A binder for the transcription regulator PadR N-terminal domain-containing protein of a Candidatus Bathyarchaeota archaeon faces a chemically mixed surface. Tyrosines and aliphatic side chains lie among serines, lysines and arginines, spread over helices, loops and strands. The problem is to cover the nonpolar parts without depriving polar groups of their partners.

The target sequence is: MGNVRASTSLVSDVVRGVERRILNHFMDLLIMSALYSYGGQISGYDVIKYLQLKYHFLPSSGTVYSCLYSMEREGLLRGEQNGRKRIYALTQHGAETARAILNGKDRILNFVAMILPEKRL

The starting design, an 83-residue helical minibinder, is: SEAARENRALEAELQRQLREAAGAPPEDLRGFIRQLSFDFQDLLAFYRGNSGLSPENRASIRETLTIFAKVILQAKRALRARQ

The two are predicted to dock like this:
Amino acid sequence: MGNVRASTSLVSDVVRGVERRILNHFMDLLIMSALYSYGGQISGYDVIKYLQLKYHFLPSSGTVYSCLYSMEREGLLRGEQNGRKRIYALTQHGAETARAILNGKDRILNFVAMILPEKRL
Amino acid sequence: SEAARENRALEAELQRQLREAAGAPPEDLRGFIRQLSFDFQDLLAFYRGNSGLSPENRASIRETLTIFAKVILQAKRALRARQ
């Protein structure tokens, strides 16, 4: 039991590490997914809370804001003032990009499955 | 650390934006300062309102807040130098 629990704990820890790497490196997808799901607008605070609630993942604030600013520079997002908050919304280009990702979902999933180790025989 | 690398990338991006705003009419610097100040306040509200943060996460967020404050101050100095 102890050895089995330790092995199970190790597998769980390793998989969580991979999940964190995926979430960090696909932050733009996560932000577009959030805006697609909620529509409208989101603040940096809202992005952090969304990832925390949906994926049980507390992202680095540096990653979140660097990604938001990079997406703005690329024309995917527009930042706007709303009262005492800066909010972000998808541009038309951002919405088209989000829809293209959704339409390509099966291809994306197949690629991820292809790169993971497969059982021999 | 990964968080430290992410904060360095954020600072590099903000310094690029500051250089662009500083080379444009003064209203661009005013807009940059205003928008970054709102992001600072938003992150500060998260920091203050989340008691469950680990010491490492708290330190990382403080570093981000420090970067925002530093760049805001730099932008304010640049604006004053033009006026």

Structures and outcomes alike are computed rather than measured, with each effect drawn from a comparison of predicted interfaces. Every mutation is made in the binder, on the running best, which at first is the starting design.

## Candidate 1: T64S

Once T64S is made, the binder is predicted to grip the target about as tightly as before. Thr64, in binder helix 3, packs against target Ser61 and hydrogen-bonds to it. Serine keeps the bond but gives up the packing, suggesting that the methyl group adds little. The mutation is not kept.

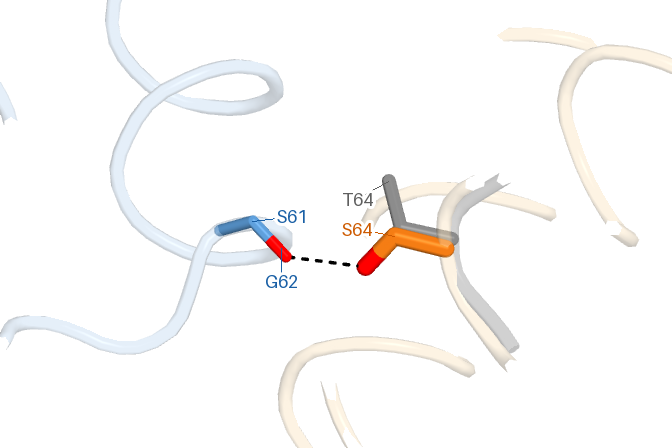
T64S is shown near target Ser61 and Gly62, with the old side chain gray, the new one orange and target residues blue. Dashes in these pictures mark polar contacts in a single prediction; the text goes by what most predictions agree on, which may be fewer bonds.

## Candidate 2: A45L

Checked in silico, A45L looks like a wash. Ala45, in binder helix 2, only grazes target Tyr45, whereas leucine rests against it. The added contact brings no evident benefit, so alanine stays.

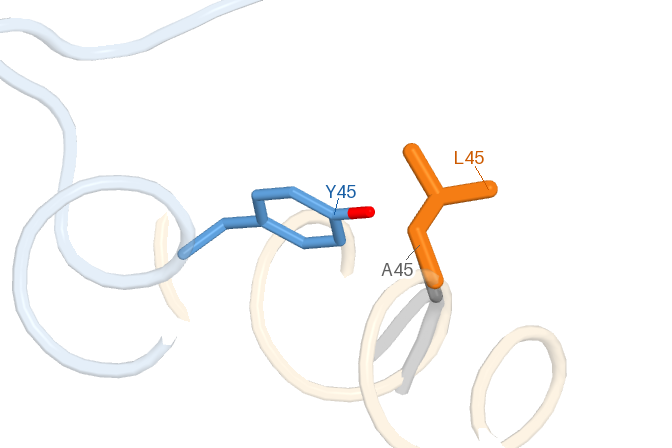
A45L is shown beside target Tyr45.

## Candidate 3: R34E

Judged against the running best, the R34E variant's predicted hold is neither firmer nor looser. Both side chains merely brush target Gln81 from helix 2, which probably explains why a charge reversal is tolerated. The binder keeps Arg34.

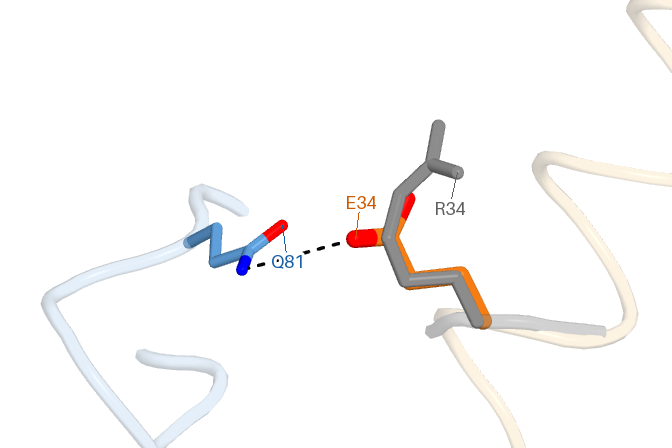
R34E is shown beside target Gln81.

## Candidate 4: D42A

With D42A, the binder is expected to grip more loosely than the running best. Asp42, in binder helix 2, hydrogen-bonds to target Ser43 and the backbone of Gly44 and Tyr45, and also lies against that tyrosine. These residues mark the start of a target helix, where exposed backbone amides generally suit a carboxylate. Alanine makes no lasting contact, and losing this network is the likely cost. Aspartate stays.

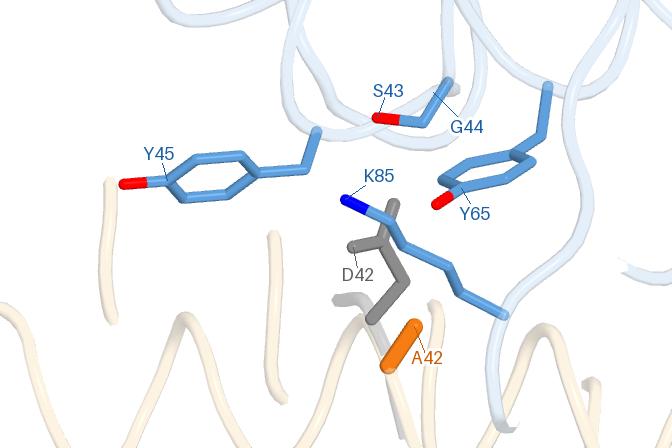
D42A is shown with target Ser43, Gly44, Tyr45, Tyr65 and Lys85.

## Candidate 5: F38Y

In the computed comparison, F38Y comes out even. From helix 2, either ring lies against target Gln81, Arg84, Lys85 and Arg86, whose long side chains offer nonpolar surface beneath their polar tips. The hydroxyl gains no hydrogen bond to the target, and the mutation is set aside.

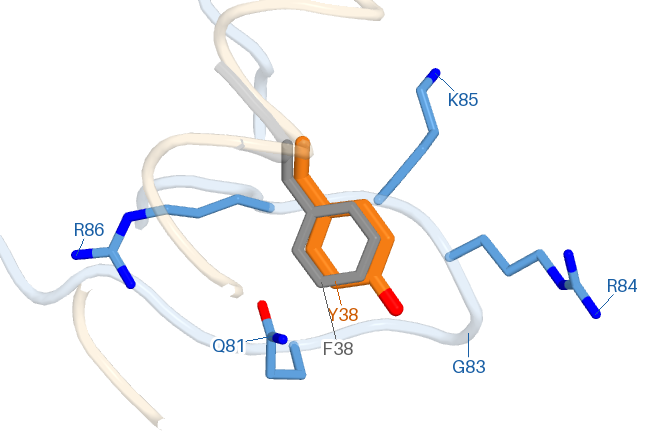
F38Y is shown with target Gln81, Arg84, Lys85 and Arg86.

## Candidate 6: D39S

Against the running best, the D39S variant's modelled hold is firmer. Asp39, in binder helix 2, touches target Tyr65 and hydrogen-bonds to Tyr69 and Tyr88. Serine retains only the Tyr65 contact, and the binder shifts on the target.

In binder helix 1, Glu6 leaves target Gly62 and Thr63 for a salt bridge with Arg20 and a hydrogen bond to Asn24. Binder Gln17 gains a bond to the backbone of target Ser66, while binder Leu10 loses contact with target Tyr65. A small, neutral residue may be easier to bury here than a carboxylate, allowing a better overall fit despite the lost bonds. D39S is carried forward.

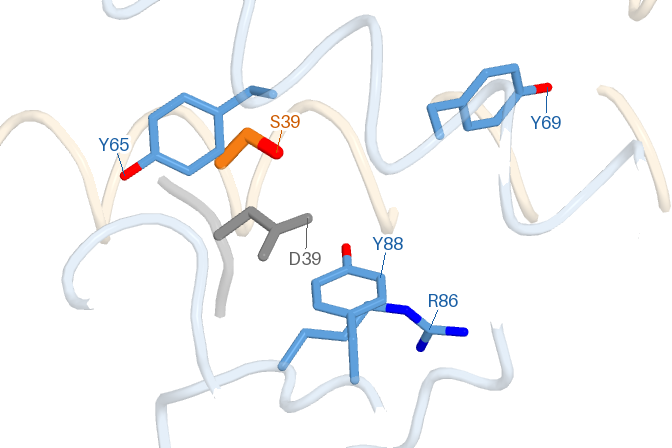
D39S is shown with target Tyr65, Tyr69, Arg86 and Tyr88.

## Candidate 7: N57H

Once N57H is made, the predicted grip is looser than that of the new running best. Histidine, like asparagine, meets target Leu58 from helix 3. Binder Phe46 loses its own contact with that leucine, while binder Asn50 gains a hydrogen bond to target Lys49. This exchange does not clearly explain the decline. The mutation is dropped.

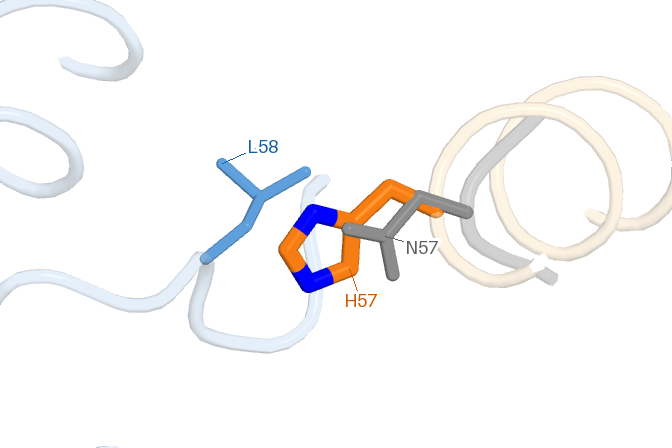
N57H is shown beside target Leu58.

## Candidate 8: F46Y

Assessed computationally, F46Y looks like neither an upgrade nor a downgrade. Phe46, in binder helix 2, nestles among target Tyr45, Ile48, Lys49 and Leu58. Tyrosine trades the Lys49 contact for a hydrogen bond to target Gln52, and the two changes may cancel. Phenylalanine stays.

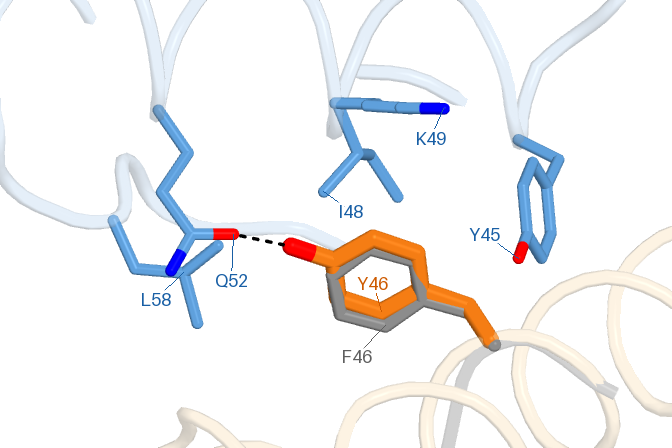
F46Y is shown with target Tyr45, Ile48, Lys49, Gln52 and Leu58.

## Candidate 9: F32M

Compared with the running best, the F32M variant's predicted hold is far looser. Phe32, in binder helix 2, rests against target Tyr69, but methionine finds no stable contact. Binder Glu6 also loses its links to target Arg20 and Asn24, and binder Gln17 its bond to target Ser66, although helix 1 picks up other contacts. A rigid ring may brace the interface in a way that a flexible chain cannot. Phe32 is retained.

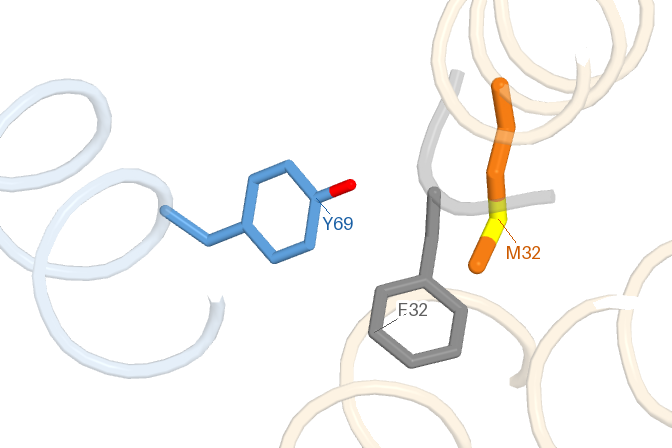
F32M is shown beside target Tyr69.

## Candidate 10: N57Y

With N57Y in place, the binder is predicted to grip more tightly than the running best. Tyrosine preserves the helix 3 contact with target Leu58 and adds a hydrogen bond to the backbone of Pro59 in the same loop. Binder Phe38 gains packing against target Arg84 and Arg86, while binder Phe46 and Ile61 lose theirs against Leu58.

Since histidine fares worse at this position, a ring alone seems insufficient, and the reach of the tyrosine hydroxyl is a plausible advantage. The running best becomes D39S+N57Y.

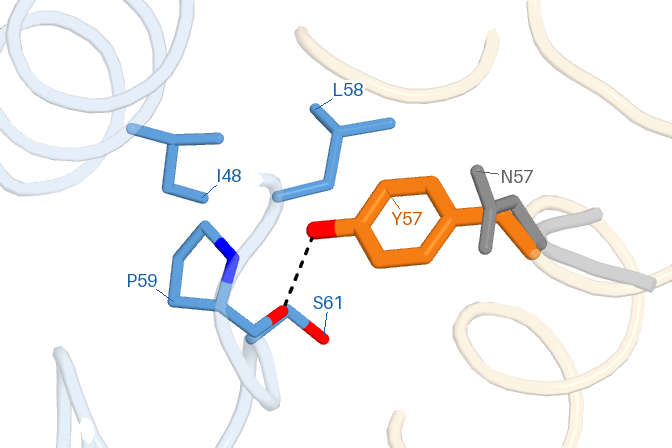
N57Y is shown with target Ile48, Leu58, Pro59 and Ser61.

## Candidate 11: T64S

Checked in silico on this new background, T64S again looks like a wash. Binder Thr64 now only skims target Ser61 and Gly62, as does serine, so the position appears peripheral. The running best is unchanged.

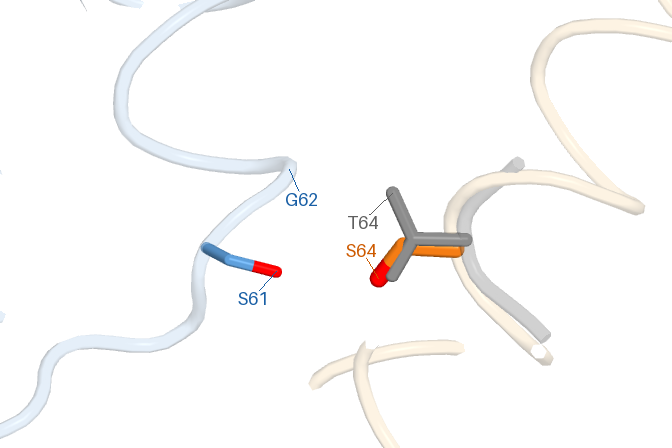
T64S is shown with target Ser61 and Gly62.

## Candidate 12: E6D

Judged against the running best, the E6D variant's computed hold is looser. Glu6, in binder helix 1, touches target Ser60 and forms a salt bridge with Arg20. Aspartate has the same charge but keeps only the Ser60 contact, probably because it is one methylene shorter. The hydrogen bond from binder Gln17 to target Ser70 and the salt bridge from binder Asp28 to target Arg73 also disappear. Glutamate stays.

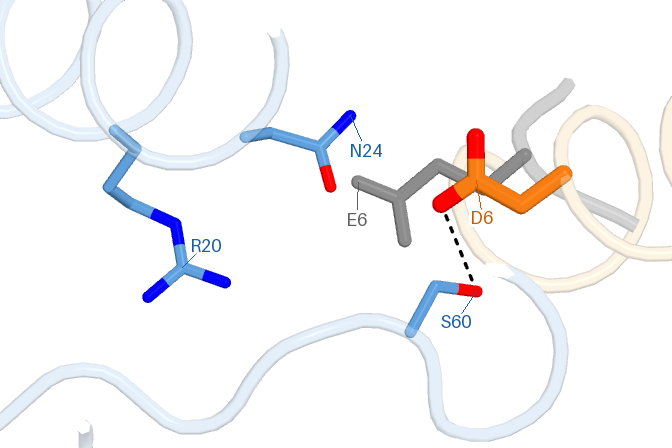
E6D is shown with target Arg20, Asn24 and Ser60.

## Candidate 13: L43E

Once L43E is made, the binder is expected to grip far more loosely. Leu43, in binder helix 2, fits against target Ser61 and Tyr65, and its backbone hydrogen-bonds to that tyrosine. The glutamate variant cannot be placed reliably on the target, so its contacts are unknown. A likely cause is the cost of burying a charge where a nonpolar side chain sits. The mutation is rejected.

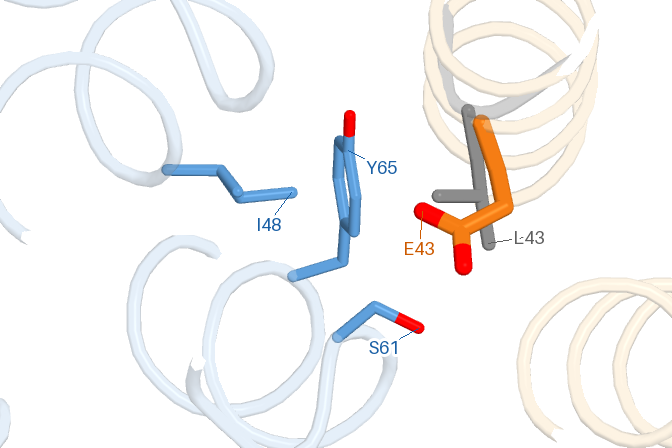
L43E is shown laid onto the earlier design's pose, with target Ile48, Ser61 and Tyr65.

## Candidate 14: F32L

In the prediction, F32L looks like a downgrade. Like methionine, leucine fails to maintain the helix 2 contact with target Tyr69. Binder Glu6 again loses target Arg20, and binder Gln17 parts from target Tyr69 and Ser70. Both replacements are hydrophobic, which suggests that the size or flat shape of the ring matters. Phe32 remains.

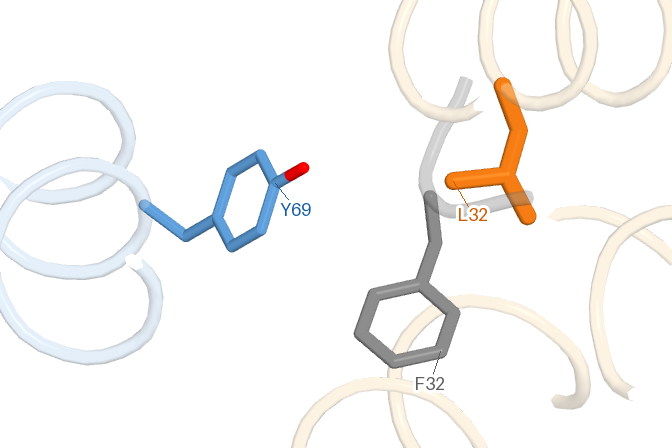
F32L is shown beside target Tyr69.

## Candidate 15: E2D

Beside the running best, the E2D variant's modelled hold is about the same. Glu2, in binder helix 1, forms a salt bridge with target Arg20, which aspartate scarcely reaches. Binder Glu6 still engages that arginine, perhaps making this bridge dispensable. The mutation is not adopted.

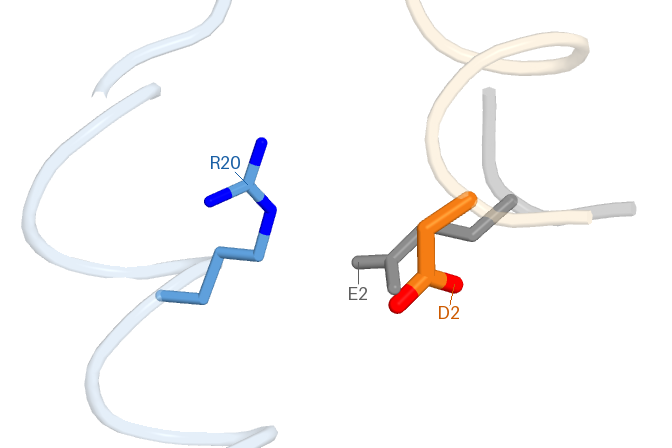
E2D is shown beside target Arg20.

## Candidate 16: F32Y

With F32Y, the binder is predicted to grip about as tightly as the running best. Tyrosine preserves the packing of helix 2 against target Tyr69, supporting the inference that this position calls for an aromatic ring. The hydroxyl offers no evident gain, so phenylalanine stays.

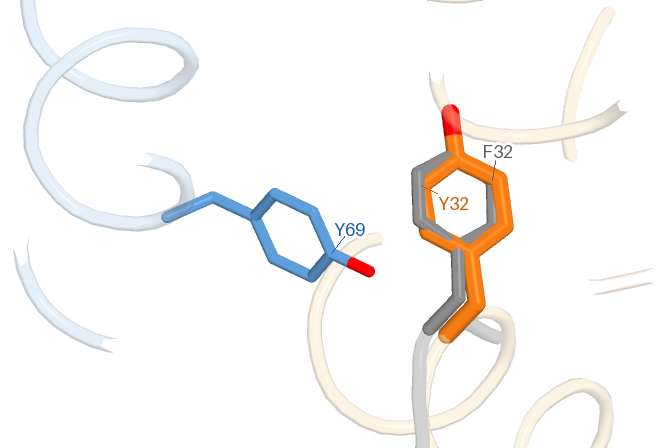
F32Y is shown beside target Tyr69.

## The resulting design

The overall best is D39S+N57Y, which has a confidently modelled interface and is predicted to bind far better than the starting design.

Its sequence is: SEAARENRALEAELQRQLREAAGAPPEDLRGFIRQLSFSFQDLLAFYRGNSGLSPEYRASIRETLTIFAKVILQAKRALRARQ

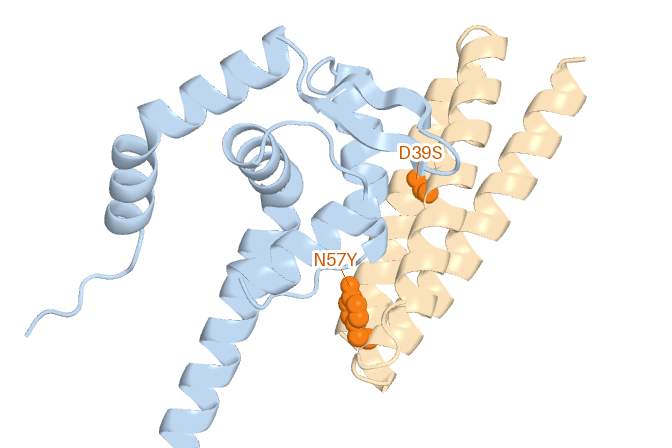
The final complex is shown with the target pale blue, the binder pale orange and the side chains changed by D39S+N57Y as orange spheres.

The predictions favor an interface built around binder helix 2. It calls for phenylalanine or tyrosine at position 32 against target Tyr69, small, neutral serine at 39 and nonpolar leucine at 43 against target Tyr65. Aspartate is favored over alanine at 42, beside the backbone of target Tyr45, although that comparison precedes the shift in pose. Binder positions 38 and 46 accept either phenylalanine or tyrosine.

On the other helices, the predictions favor side chains with reach: glutamate at binder position 6 for target Arg20, and tyrosine at 57 for target Leu58 and Pro59. Binder positions 2, 34, 45 and 64 tolerate the changes tried. The changes to avoid are an aliphatic chain at 32, a negative charge at 43, loss of the polar side chain at 42, a shorter acid at 6 and histidine at 57.